The target is ureidoglycolate hydrolase from a marine metagenome.

Target sequence: MSIFSAKKRKFPMNIKMMEKHPLGSQAFVPMSETKFFVFVAPKGKKPNTKKIESFIVPKQTGINYKPGIWHFPLISTKNMNFLVIDRKGIGNNLVIHNFKNEKISLKYK

Starting nanobody, numbered sequentially rather than by an antibody scheme: QVQLVESGGGLVQAGGSLRLSCAASGFTLDGFIDAWYRQAPGKEREWVAAIDTGTGTTKYADSVKGRFTISRDNAKNTVYLQMNSLKPEDTAVYYCYVIGSGNYWGQGTQVTVSA

Computed backbone of the complex, before any changes:
């Protein structure tokens, strides 16, 4: 159980990576009442950037990523902290895909 | 139907103690994350403490460290918040929150700490 500090960001936002946790779910519990943004892509060998989905998560609501879902680290319009709960166990539970020759811009619909 | 029911709130003098309970029905708490939040009048709801009911790992907000203890009884499907050395600043509605396959909130229990 750890703390994730989401920094203030503005849209549109260019990204160079996405990540996944293939060995178990990962929950983020907000420590303040600020809304935040979630960007996900379906499971797969690589994130399908044409299928990136965005969500506004209202205040007082946490998220729990299913194993293997591609996501970008949580984004907010104010600095905010999250309690992070990961699976316990052996093995590397972090996979990063770096975009080398693609320009990926996050915006929400 | 999934429900979380808080109990154990009340009026207590500063320096006193209360034990809050969060009882779950409609699902088994074991392996979920249970967190307590509180909301004082005119303020935003704030996180207080959390427990991983599977592992027993706990974490506390700095304002309550050393005074509050979160614990679980998986056989009773219940999480507890033992609140000691209570201060007037601890006066709030206390909410139980559980995250697993979904998000669940209790209705809240009032804690009032008089000077």
């Amino acid at each position: 159980m750890s703390i994730f500090s989401a920094k203030k960001r503005k849209f549109p936002m260019n990204i160079k990576m996405m990540e996944k946790h293939p060995l178990g779910s990962q929950a983020f519990v907000p420590m303040s009442e600020t809304k935040f943004f979630v960007f996900v892509a379906p499971k797969g060998k690589k994130p399908n950037t044409k299928k990136i989905e965005s969500f506004i998560v209202p205040k007082q609501t946490g998220i729990n990523y299913k194993p293997g879902i591609w996501h970008f680290p949580l984004i907010s319009t104010k600095n905010m902290n999250f309690l992070v709960i990961d699976r316990k166990g052996i093995g590397n539970n972090l996979v990063i895909h770096n975009f080398k020759n693609e320009k990926i811009s996050l915006k929400y619909k | 139907q999934v429900q979380l029911v808080e109990s154990g709130g009340g009026l207590v003098q500063a320096g006193g103690s209360l034990r809050l309970s969060c009882a779950a029905s409609g699902f088994t708490l074991d392996g979920f994350i249970d967190a307590w939040y509180r909301q004082a009048p005119g303020k935003e709801r704030e996180w207080v403490a959390a427990i991983d009911t599977g592992t027993g790992t706990t974490k506390y907000a700095d304002s309550v460290k050393g005074r509050f203890t979160i614990s679980r009884d998986n056989a009773k499907n219940t999480v507890y918040l033992q609140m000691n050395s209570l201060k007037p600043e601890d006066t709030a509605v206390y909410y139980c929150y559980v995250i697993g396959s979904g998000n669940y909130w209790g209705q809240g229990t009032q804690v009032t700490v008089s000077a």

All structures and binding effects described here are computed, and however plausible, none has been measured.

## Mutant 1: K59H

The binder's K59, in CDR2, lies against target residues M1, I3 and L83. With histidine there, the mutant scores level with the starting design, which remains the baseline. H59 keeps M1 and L83 but loses I3, and a few contacts shift elsewhere. Lysine's length and charge appear dispensable beside this hydrophobic patch.

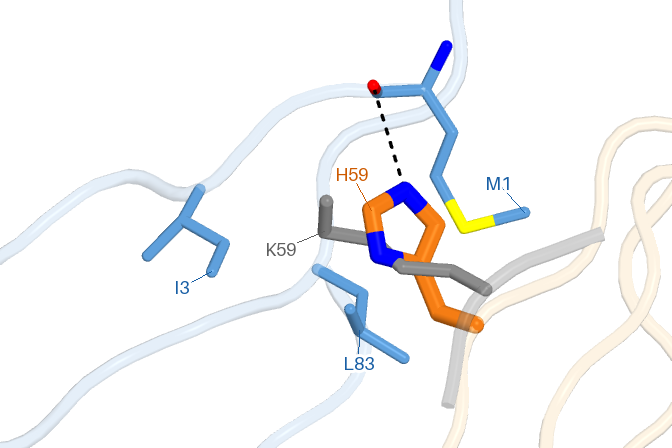
K59H beside target M1, I3 and L83, with the old side chain in gray, the new one in orange and target residues in blue. Dashes in these pictures mark polar contacts in a single prediction; the text follows the consensus of the predictions, so the two can differ.

## Mutant 2: I99P

In CDR3, I99 rests against the target's G62, I63 and N64. Proline brings a large predicted loss. The complex can no longer be modelled reliably, so there are no new contacts to read. Proline may both shorten the side chain's reach and constrain the loop's backbone.

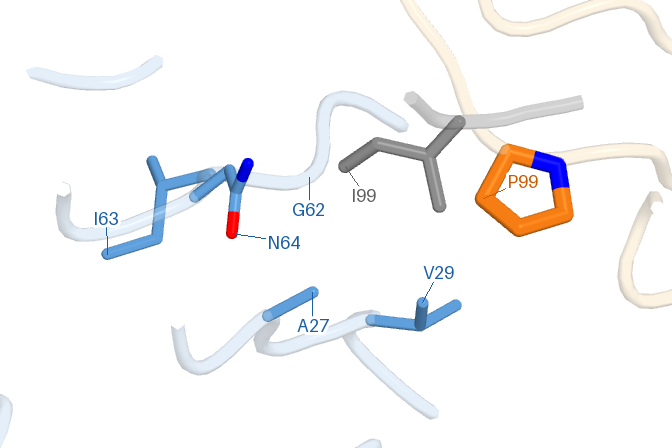
I99P with target A27, V29, G62, I63 and N64.

## Mutant 3: Y97D

Y97, also in CDR3, covers target V29 and hydrogen-bonds to the backbone of target G62. The aspartate mutant ranks far worse than the baseline and has no dependable binding geometry. The likely cost is exchanging a long aromatic side chain for a short, charged one next to a hydrophobic valine.

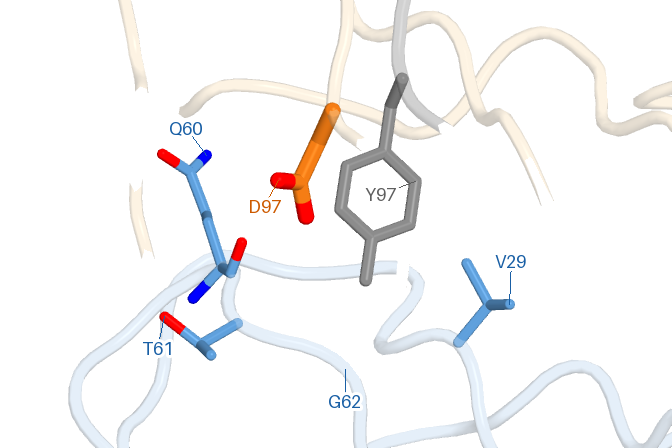
Y97D with target V29, Q60, T61 and G62.

## Mutant 4: G100N

The CDR3 glycine G100 makes a backbone hydrogen bond to target N64. Asparagine gives a predicted gain, and G100N joins the baseline.

N100 itself only grazes N64. Meanwhile, the binder's F32 gains contacts with target A27, N64 and R87, while binder K59 loses target L83 and binder I99 loses target N64. The benefit may therefore be indirect, through a shift that seats CDR1 more closely.

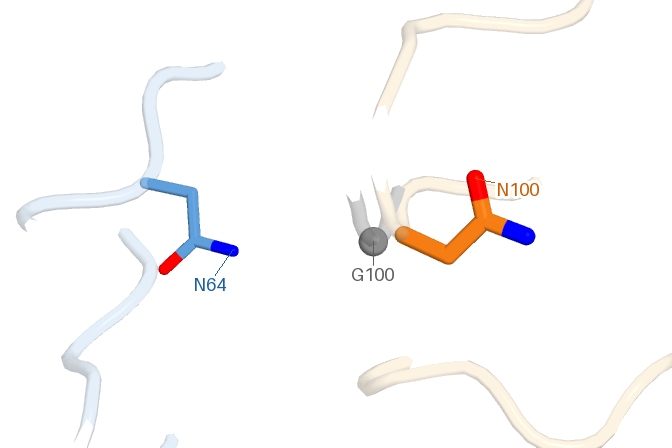
G100N beside target N64.

## Mutant 5: T58S

T58, in CDR2, has only marginal contact with target M1. Serine leaves the ranking essentially unchanged and is not kept. S58 is just as peripheral, so the deleted methyl group probably contributes little.

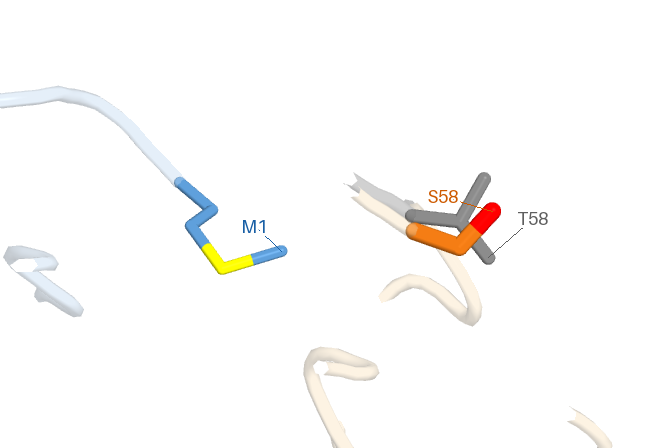
T58S beside target M1.

## Mutant 6: G54W

G54, in CDR2, makes no lasting contact with the target. The tryptophan mutant scores about the same as the baseline, and glycine stays. W54 lies against target R87, which also gains hydrogen bonds from binder T53 and the backbone of binder F32. An indole is a reasonable partner for arginine, but these added contacts bring no evident benefit.

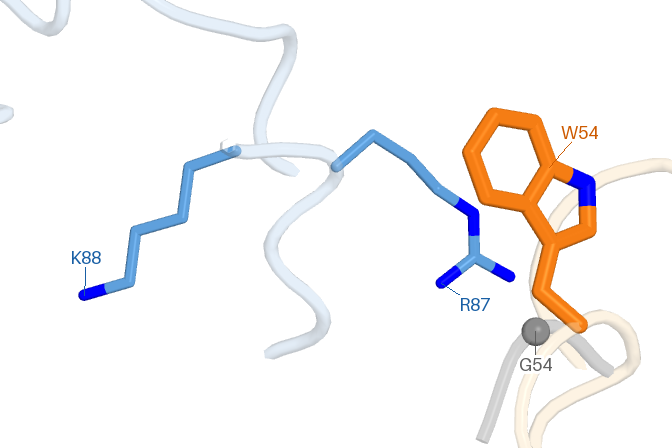
G54W with target R87 and K88.

## Mutant 7: G54Y

Tyrosine now replaces the same non-contacting glycine. There is neither a predicted gain nor a loss, and the baseline stands. Y54 finds no persistent partner on the target. Tolerance of both aromatic rings suggests an open edge of the interface, where bulk makes little difference.

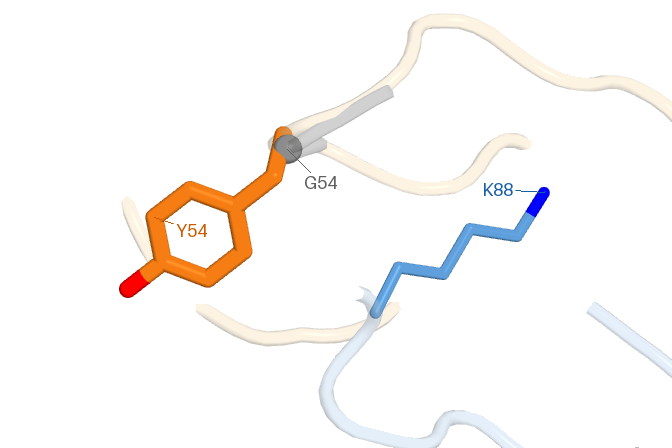
G54Y near target K88.

## Mutant 8: I33L

In the baseline, CDR1 residue I33 touches the target's V29, L83 and I85. Leucine ranks better and is carried forward with G100N.

L33 retains L83 and I85 but drops V29, so the contacts alone do not explain the gain. Moving the side chain's branch away from the backbone may give a more comfortable fit against these hydrophobic strand residues.

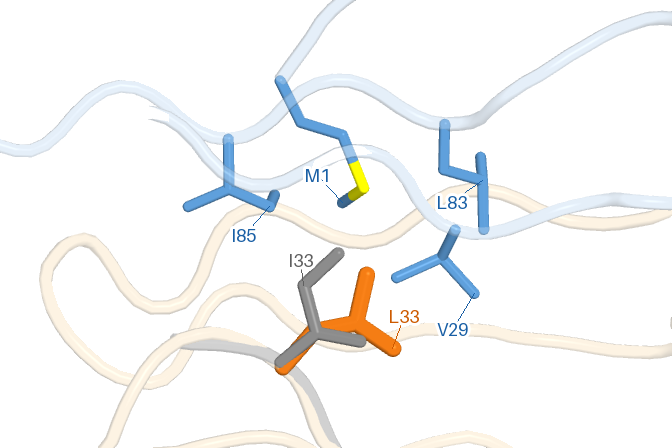
I33L with target M1, V29, L83 and I85.

## Mutant 9: D52I

D52, in CDR2, sits against target I85 and forms a salt bridge with target R87. The isoleucine mutant scores below the baseline. I52 keeps I85 and reaches M1, but the salt bridge is gone, and the binder's L33 loses target L83. Extra hydrophobic contact apparently cannot replace the charge pair.

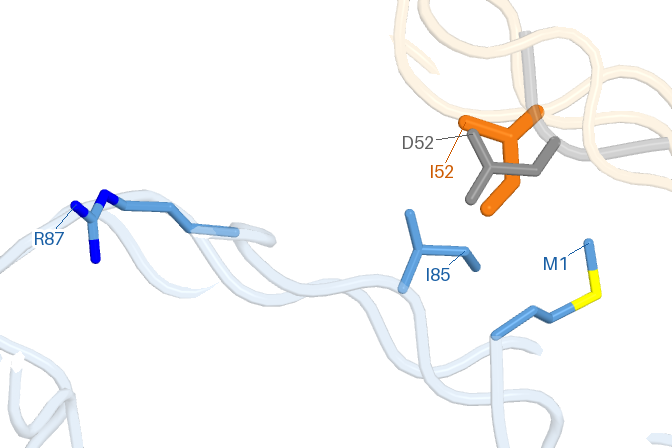
D52I with target M1, I85 and R87.

## Mutant 10: D52F

This edit puts phenylalanine in place of the aspartate that meets target I85 and R87. The predicted loss is large, and the binder's placement becomes uncertain. Like isoleucine, phenylalanine cannot form the salt bridge, and its larger ring may also crowd the site. D52 stays.

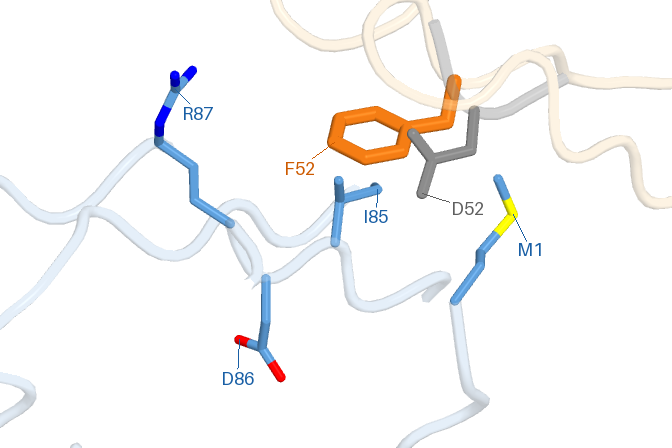
D52F with target M1, I85, D86 and R87.

## Mutant 11: I99F

The binder's I99 now contacts target V29 and G62. With phenylalanine, the design scores above the baseline, so I99F is kept alongside I33L/G100N.

F99 spans target A27, V29, G62, I63 and N64, while binder L33 trades target L83 for V29. The broad ring probably covers this largely nonpolar surface more completely than isoleucine can.

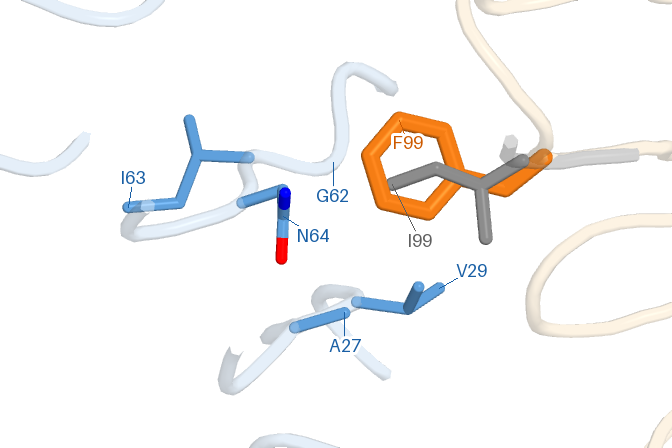
I99F with target A27, V29, G62, I63 and N64.

## Mutant 12: F99S

Serine replaces the CDR3 ring that stretches from target A27 and V29 to G62, I63 and N64. The mutant ranks worse. S99 only brushes V29, and the binder's Y97 loses its hydrogen bond to target G62. A small polar side chain likely leaves the patch uncovered.

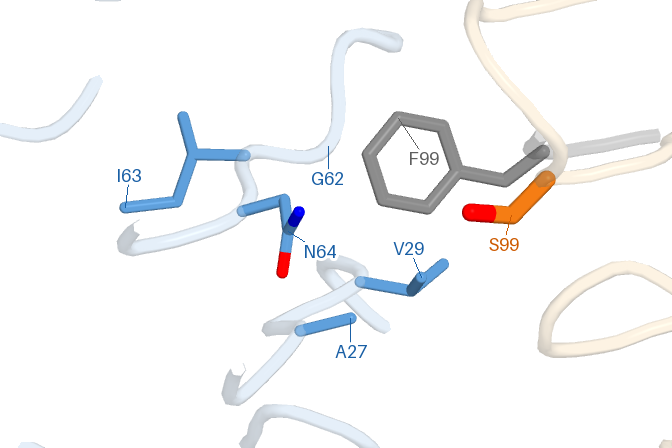
F99S with target A27, V29, G62, I63 and N64.

## Mutant 13: N103Y

N103, in CDR3, touches target T61 and hydrogen-bonds to the backbone of target G62. Tyrosine scores far below the baseline. Y103 keeps T61 but loses the hydrogen bond, and binder L33 shifts from target V29 to L83. Asparagine's short amide seems to reach the target backbone in a way that the long phenol cannot.

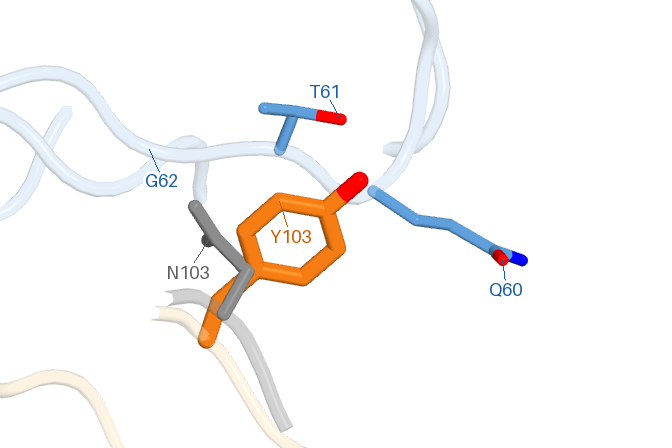
N103Y with target Q60, T61 and G62.

## Mutant 14: F99V

Valine takes the place of F99 over target A27, V29 and G62 to N64. A large predicted loss follows. V99 retains only a faint contact with V29, and binder L33, D52 and N103 adjust their contacts. Hydrophobicity without reach appears insufficient, although the contacts do not explain why valine fares worse than serine.

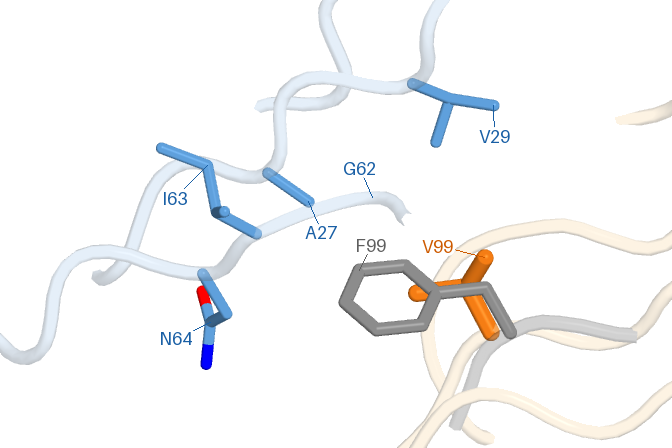
F99V with target A27, V29, G62, I63 and N64.

## Mutant 15: N103G

Glycine removes the binder side chain that meets target T61 and bonds to the G62 backbone. This mutant ranks worse than the baseline, and G103 has no consistent contact with the target. Both replacements for N103 lose the hydrogen bond, which suggests that it matters. Tyrosine's larger loss may reflect an added cost of bulk.

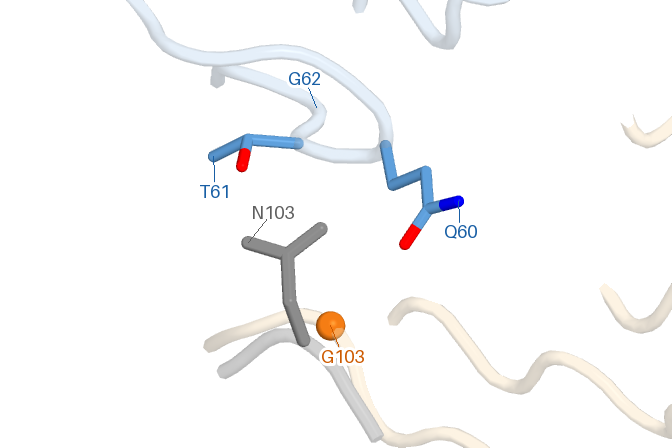
N103G with target Q60, T61 and G62.

## Mutant 16: F99Q

Glutamine replaces F99, the binder's contact with target A27, V29, G62, I63 and N64. The result is a predicted loss. Q99 touches V29 and hydrogen-bonds to the I63 backbone, while binder F32, L33 and T53 each gain a contact. These additions apparently do not make up for the ring's coverage, and F99 stays.

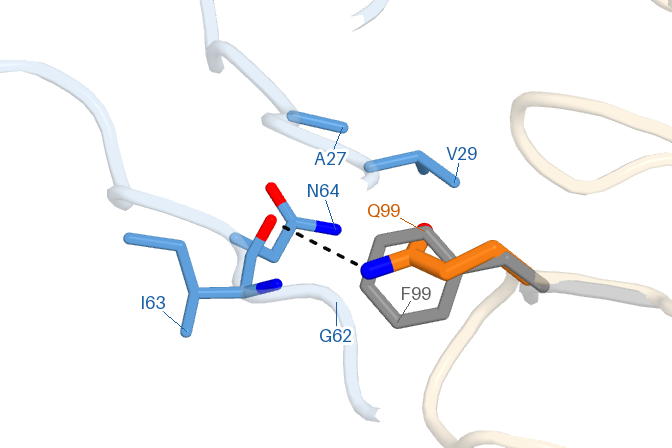
F99Q with target A27, V29, G62, I63 and N64.

## Mutant 17: I51M

I51, in CDR2, is only just in contact with target M1. Methionine ranks on a par with the baseline and is not adopted. M51 is equally marginal, which probably explains the tolerance. Binder D52 loses target I85 and binder Y97 loses its bond to target G62, without evident cost.

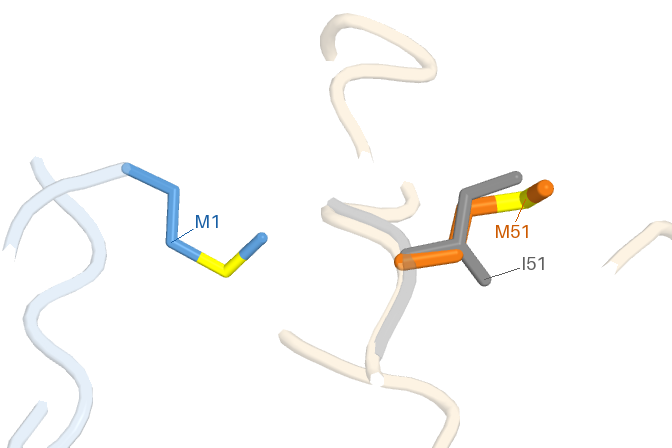
I51M beside target M1.

## Mutant 18: G31E

G31, in CDR1, hydrogen-bonds to target R87 through its backbone. The glutamate mutant scores much the same as the baseline, which is retained. E31 preserves that bond but forms no salt bridge, and binder Y97 again loses its bond to target G62. The backbone appears to do the work here, with the added charge left unused.

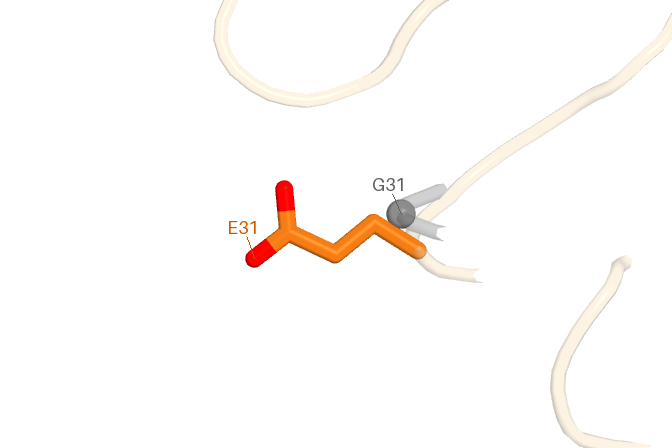
G31E, with no target residue near enough to be drawn.

## Final design and what the target favors

The best design is I33L/I99F/G100N. It ranks far better than the starting nanobody, and its interface is predicted with confidence.

Final sequence: QVQLVESGGGLVQAGGSLRLSCAASGFTLDGFLDAWYRQAPGKEREWVAAIDTGTGTTKYADSVKGRFTISRDNAKNTVYLQMNSLKPEDTAVYYCYVFNSGNYWGQGTQVTVSA

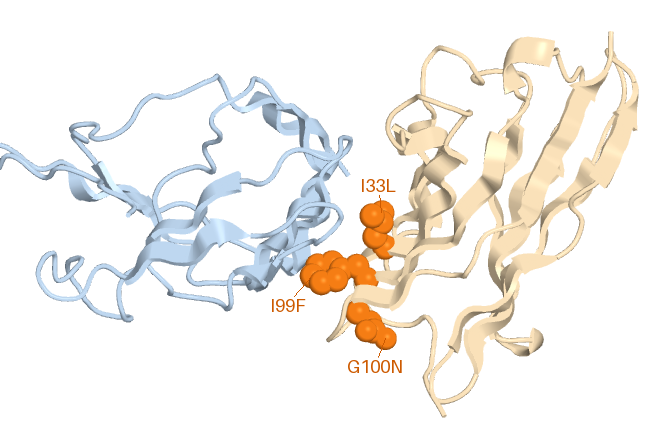
The whole final complex, with the target in pale blue, the binder in pale orange and the side chains that differ from the start as orange spheres.

The predictions favor aromatic coverage of the target surface around V29 and G62. At binder position 99, phenylalanine leads isoleucine, while serine, valine, glutamine and proline all bring predicted losses. Binder Y97 covers the same region and does not tolerate aspartate. Its ring may matter more than its hydrogen bond, which two neutral mutants lose. Leucine is preferred to isoleucine at binder position 33, and asparagine to glycine at 100, the latter possibly through its effect on binder F32.

The predictions also favor two short polar side chains on the binder: D52, paired with target R87, and N103, bonded to the backbone of target G62. Hydrophobic replacements at 52 are best avoided, as are tyrosine and glycine at 103. The edits tried at binder positions 31, 51, 54, 58 and 59 make little difference.

The binder's framework completes the modelled interface, with Y37 bonding to the backbone of target P30, W47 against target M31 and L83, W105 at target Q60, and E44 and R45 beside target E33. None of these is edited, so their importance is untested, as is any cost of the like charges on binder E44 and target E33. On the positions tested, the predictions favor keeping the aromatic pair at 97 and 99, L33 and N100, and the polar anchors at 52 and 103.